# Substitutions in a minibinder against an alpha/beta hydrolase

The surface this binder covers belongs to an alpha/beta hydrolase family protein from Eubacterium ventriosum. It comprises a strand available for backbone pairing, the loops at either end, a methionine-rich patch and parts of nearby helices.

Target sequence: MAAKNNFPIEKLVLFYPALCIPDDARAGKMMMAKFDPQNVPDTFRCGLMKLGCCYAMDVMQMDAFAEIKNYAGRVCIVHGTKDKIVDVSYAKRAAEAYKSTMPIGMQDSKRVQLHFIDGGGHMFSKKHDVIAMKLLKEFAAKHE

Starting minibinder, 68 residues: RRLTFTVNDGGFRYEITVDADDDPRVVAVSDSPYVRLRVEKLSPDARRFQVRARTPFGTAVFIFRLPN

Nothing here is measured: structures and binding effects alike are computational predictions.

At the start, the binder's sixth strand, from Thr59 to Arg65, pairs with the target's backbone between Pro8 and Phe15. Each design adds substitutions to the running best, initially this starting sequence.

## Design 1: Y34D

The predicted affinity of the Y34D variant, set against the running best, comes out about even. Binder loop residue Tyr34 rests on target Met49 and hydrogen-bonds to the backbone of target Lys50. Aspartate keeps only the Met49 contact, suggesting that the hydrogen bond is dispensable. Tyr34 stays.

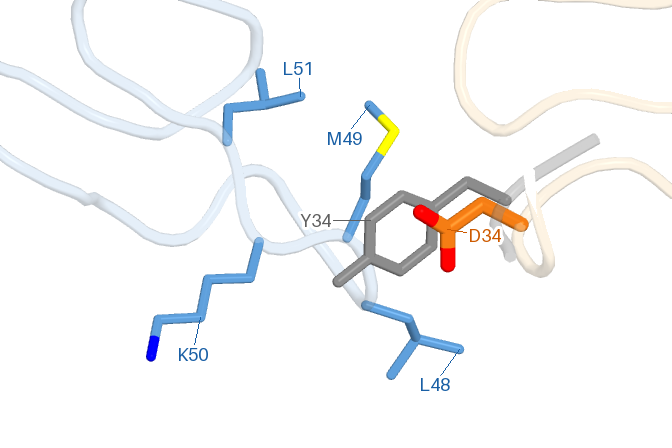
Y34D near target Met49 and Lys50, with the old side chain gray, the new one orange and target residues blue. Dashes in these pictures mark polar contacts in a single prediction; some don't hold up in repeat predictions, and the text doesn't count them.

## Design 2: F57L

F57L is predicted to be unfavorable for binding. From a binder loop, Phe57 reaches target Ala18, Ile21, Met30, Met31, Cys46 and Met49. Leucine loses Met30, Cys46 and Met49, and the salt bridge from binder Arg13 to target Asp58 also disappears. The smaller side chain probably underfills this sulfur-rich patch, a setting that suits aromatic rings. Phe57 stays.

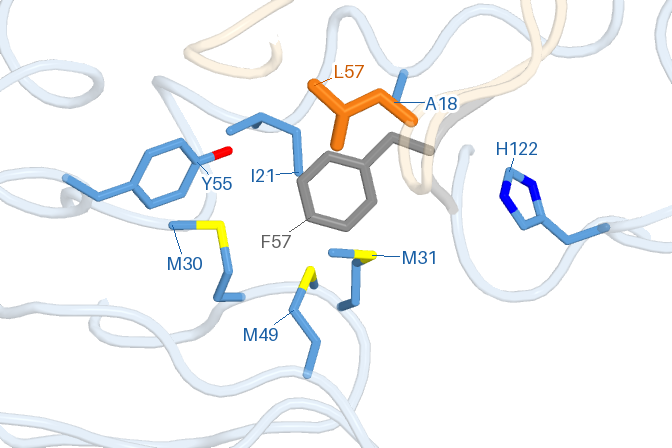
F57L among target Ala18, Ile21, Met30, Met31 and Met49.

## Design 3: F62Q

For the F62Q variant, predicted binding persists essentially unchanged. In the binder's pairing strand, Phe62 touches target Leu12, whereas glutamine leans on target Ile9. An aromatic ring appears optional here. The substitution is not kept.

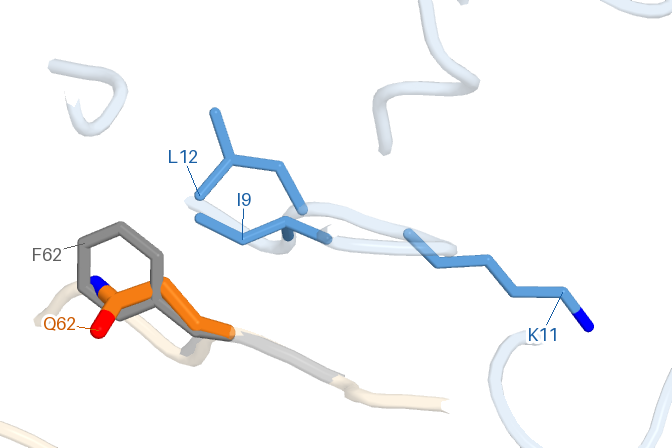
F62Q beside target Ile9, Lys11 and Leu12.

## Design 4: T59W + P67F

The computed affinity of T59W + P67F comes out level with the running best. Tryptophan preserves the binder's strand pairing with target Phe15 and adds contacts with target Tyr16 and Met133. In the binder's tail, however, phenylalanine loses proline's contact with target Phe7. Gains and losses may cancel, and neither substitution is carried forward.

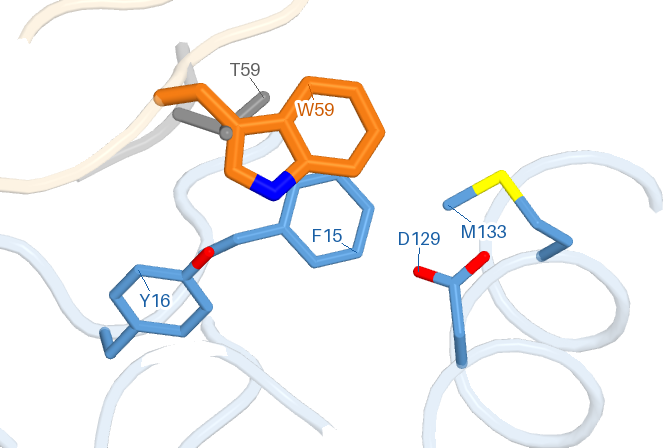
T59W with target Phe15, Tyr16 and Met133.

## Design 5: F62M + I63V

F62M + I63V has no appreciable predicted effect on binding. Within the binder's pairing strand, methionine trades target Leu12 for Met1 and Ile9. Valine, beta-branched like isoleucine, keeps the backbone hydrogen bonds and still lies against target Lys11 and Ala140. The starting sequence remains the running best.

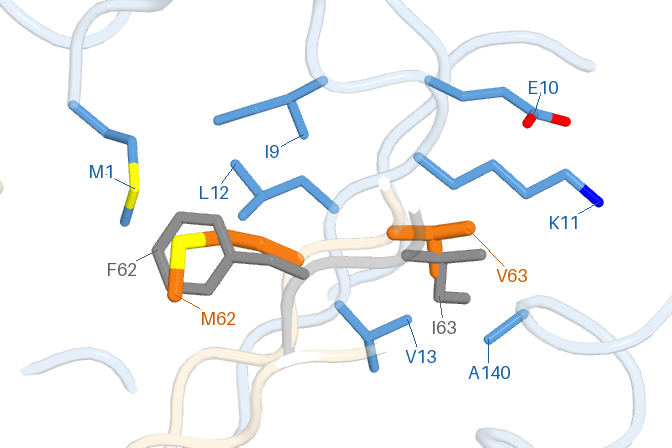
F62M + I63V near target Met1, Ile9, Lys11, Leu12 and Ala140.

## Design 6: G58N

For the G58N variant, predicted binding improves. Gly58, at the head of the binder's pairing strand, only grazes target Phe15 and Tyr16. Asparagine nestles against target Tyr16, Pro17 and Ala18 and hydrogen-bonds to the Ala18 backbone.

Its neighbors adjust: binder Phe57 gives up its packing against Ala18 but gains a backbone hydrogen bond to target His122, and binder Thr59 bonds to target Tyr16. A small amide plausibly suits this site because it fills space while satisfying the target loop's backbone. This design becomes the running best.

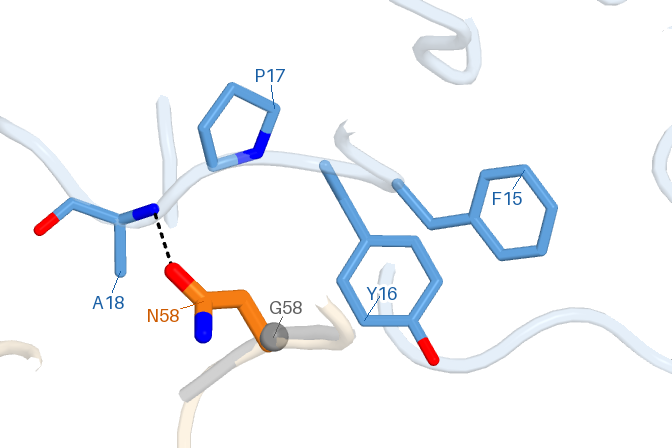
G58N beside target Phe15, Tyr16, Pro17 and Ala18.

## Design 7: Y34D + T59V

The modelled affinity of Y34D + T59V, set against the new running best, comes out about even. Aspartate again forfeits the bond to target Lys50. Valine replaces threonine's hydrogen bond to target Tyr16 with nonpolar contact, while binder Arg54 becomes Tyr16's polar partner, perhaps compensating. The pair is set aside.

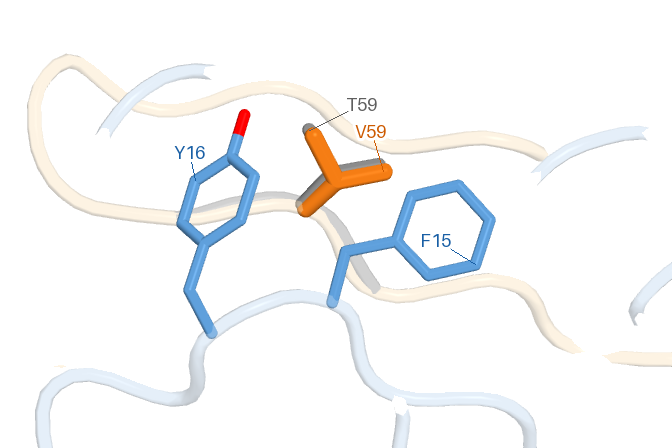
T59V next to target Phe15 and Tyr16.

## Design 8: L3E

L3E is predicted to be neutral for binding. Leu3, in the binder's first strand, only brushes target Pro8, and glutamate makes similarly faint contact with target Phe7. Neither side chain engages much, and new contacts elsewhere bring no evident benefit. Leu3 stays.

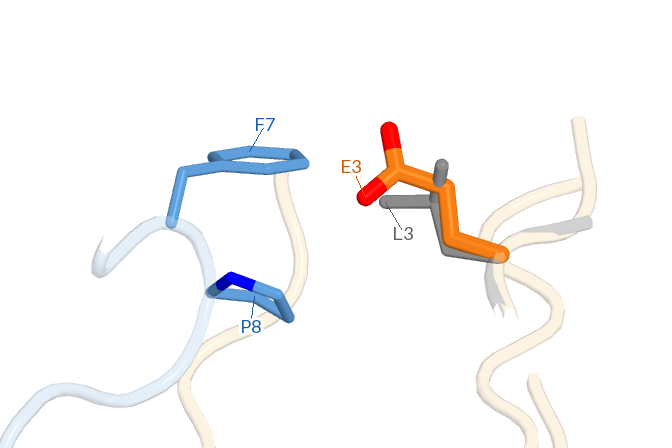
L3E near target Phe7 and Pro8.

## Design 9: N58I

For the N58I variant, computed binding deteriorates. Isoleucine touches target Met1, Leu14 and Pro17, but its side chain cannot hydrogen-bond to target Ala18. Binder Phe57 returns to Ala18 while losing target Met49 and His122. The position seems to reward polar bonding more than bulk, and Asn58 stays.

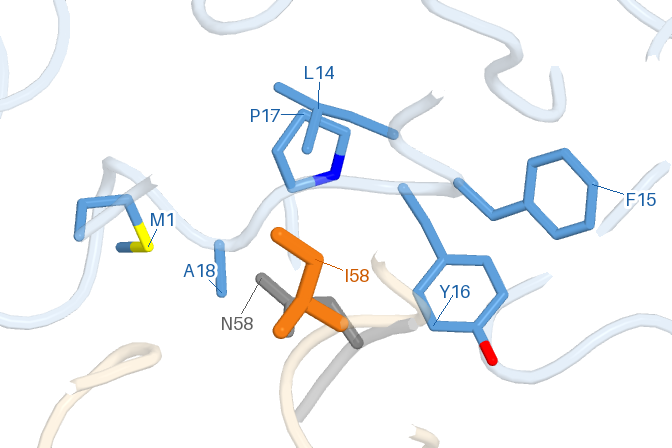
N58I among target Met1, Leu14, Pro17 and Ala18.

## Design 10: Y34V

The expected affinity of Y34V comes out on a par with the running best. Valine loses tyrosine's contacts with target Met49 and Lys50 and finds no lasting replacement. As with aspartate, the result suggests that this binder loop position contributes little. The running best is unchanged.

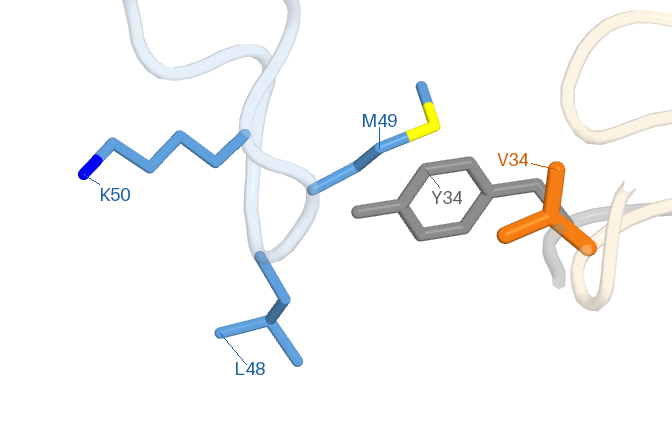
Y34V near target Leu48, Met49 and Lys50.

## Design 11: F62G

F62G is predicted to be strongly unfavorable. Glycine removes the binder side chain resting on target Leu12 and scarcely reaches the target. Farther away, the hydrogen bonds from binder Asn58 to target Ala18 and from binder Tyr34 to target Lys50 vanish.

Since glutamine and methionine are tolerated in earlier designs, losing the ring is an unlikely explanation by itself. More probably, glycine leaves a gap and loosens the pairing strand through its flexibility. Phe62 stays.

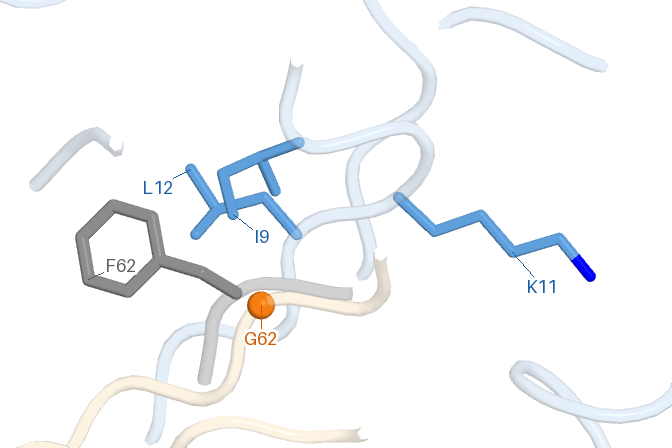
F62G beside target Ile9, Lys11 and Leu12.

## Design 12: F64Y

For the F64Y variant, modelled binding remains much the same. Late in the binder's pairing strand, either ring lies against target Pro8 and Ile9, and the added hydroxyl gains no hydrogen bond to the target. Phe64 is retained.

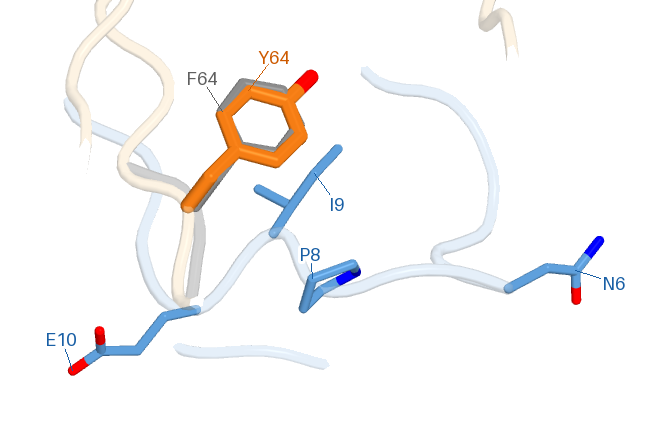
F64Y with target Asn6, Pro8, Ile9 and Glu10.

## Design 13: F5R + T59V

The predicted affinity of F5R + T59V, set against the running best, comes out ahead. In the binder's first strand, Phe5 touches target Ile9; arginine instead lies against target Phe7, as its long chain and flat charged group can do with aromatic rings. Binder Ile16 and Val18 gain contacts with target Phe7 and Pro8, respectively.

At binder position 59, valine again meets target Tyr16, with binder Arg54 supplying the hydrogen bond. The even result of Y34D + T59V hints that Arg5 matters, but neither F5R nor T59V is tested alone, so credit belongs to the pair. Both enter the running best.

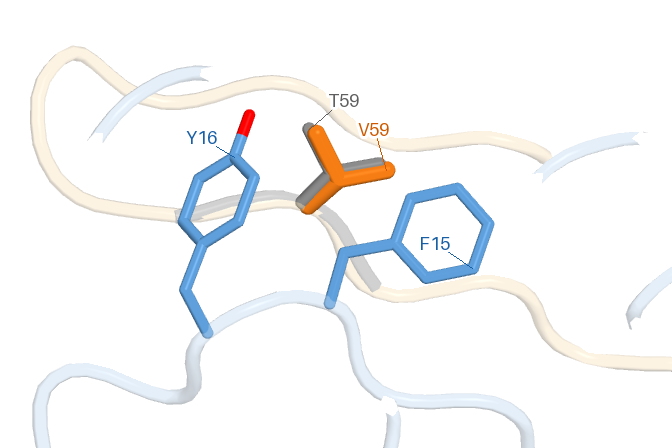
T59V alongside target Phe15 and Tyr16.

## Design 14: G11I + N58I

G11I + N58I is computed to be unfavorable. At binder loop position 11, glycine skims target Tyr55, whereas isoleucine contacts target Ala18 and Leu19; neighboring binder Gly10 loses its backbone bond to Tyr55. Binder Ile58 retains only target Pro17 among asparagine's partners. The setback agrees with N58I alone, leaving G11I's share uncertain. Neither is kept.

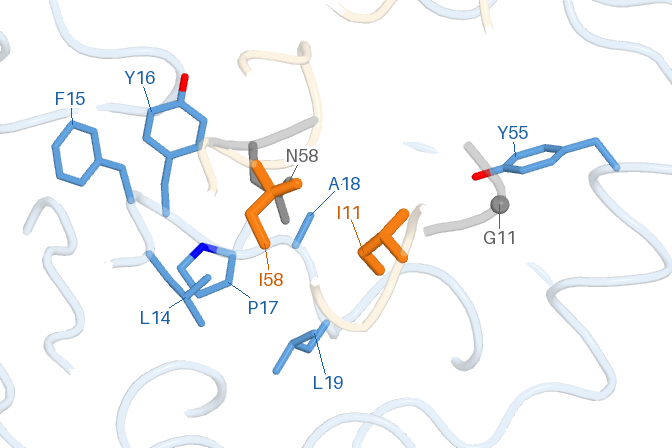
G11I + N58I near target Pro17, Ala18, Leu19 and Tyr55.

## Design 15: L3A + F64L

For L3A + F64L, binding is expected to hold roughly steady. Binder Ala3 still touches target Phe7, as Leu3 now does. Binder Leu64 keeps target Ile9 but loses the ring's contacts with target Phe7 and Pro8. The contacts do not explain why this costs so little. The running best stands.

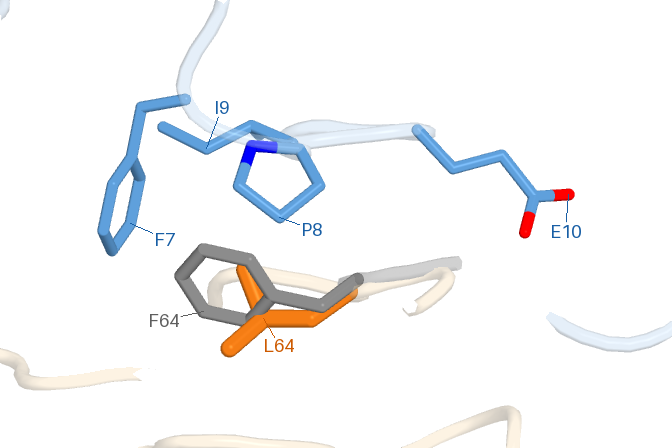
F64L beside target Phe7, Pro8 and Ile9.

## Design 16: F12L

The computed affinity of F12L comes out about even with the running best. Phe12, in the binder's second strand, sits against target Met49 and Tyr55, which leucine hardly reaches. Binder Phe57 picks up contact with Tyr55, possibly offsetting the loss. Phe12 stays.

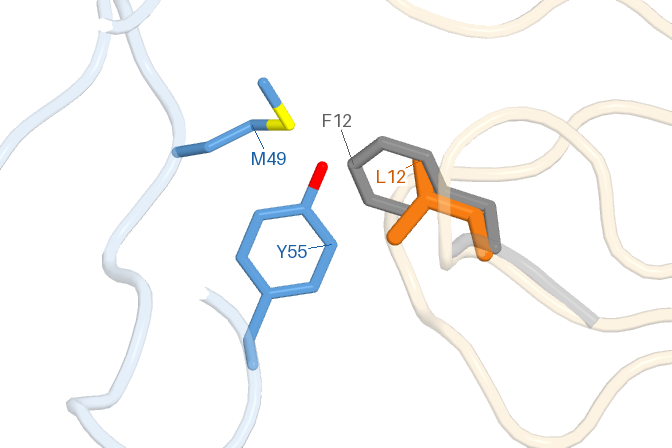
F12L near target Met49 and Tyr55.

## The overall best and what this target wants

Design 13, carrying F5R + G58N + T59V, is the overall best. Its predicted binding is far better than that of the starting design, and its interface is modelled with confidence.

Final sequence: RRLTRTVNDGGFRYEITVDADDDPRVVAVSDSPYVRLRVEKLSPDARRFQVRARTPFNVAVFIFRLPN

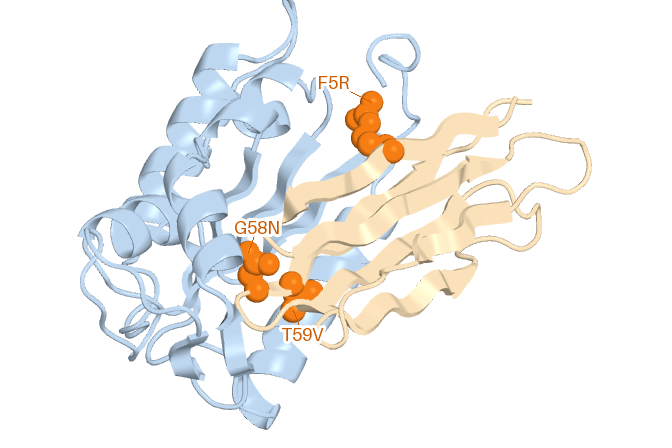
The whole final complex, with the target pale blue, the binder pale orange and side chains that differ from the start as orange spheres.

The predictions favor a binder strand paired along the target from Pro8 to Phe15, through the backbones of binder Val59, Val61, Ile63 and Arg65. The beta-branched side chains cover nonpolar surface, while binder Arg48 and Arg65 form salt bridges with target Glu10. Val61 and these arginines are never varied, so their importance is inferred from contacts alone.

At one end of the strand, the predictions favor a large aromatic at binder position 57 for the methionine-rich patch, and asparagine at 58 for the backbone of target Ala18. They also favor binder Arg5 and Val59 together, against target Phe7 and Tyr16. Binder positions 3, 12, 34, 63 and 64 tolerate the substitutions tried, and position 62 appears to need a side chain, though not necessarily a ring. For predicted affinity, the changes to avoid in the binder are shrinking Phe57 to leucine, replacing Asn58 with nonpolar isoleucine and, above all, putting glycine at position 62 in the middle of the pairing strand.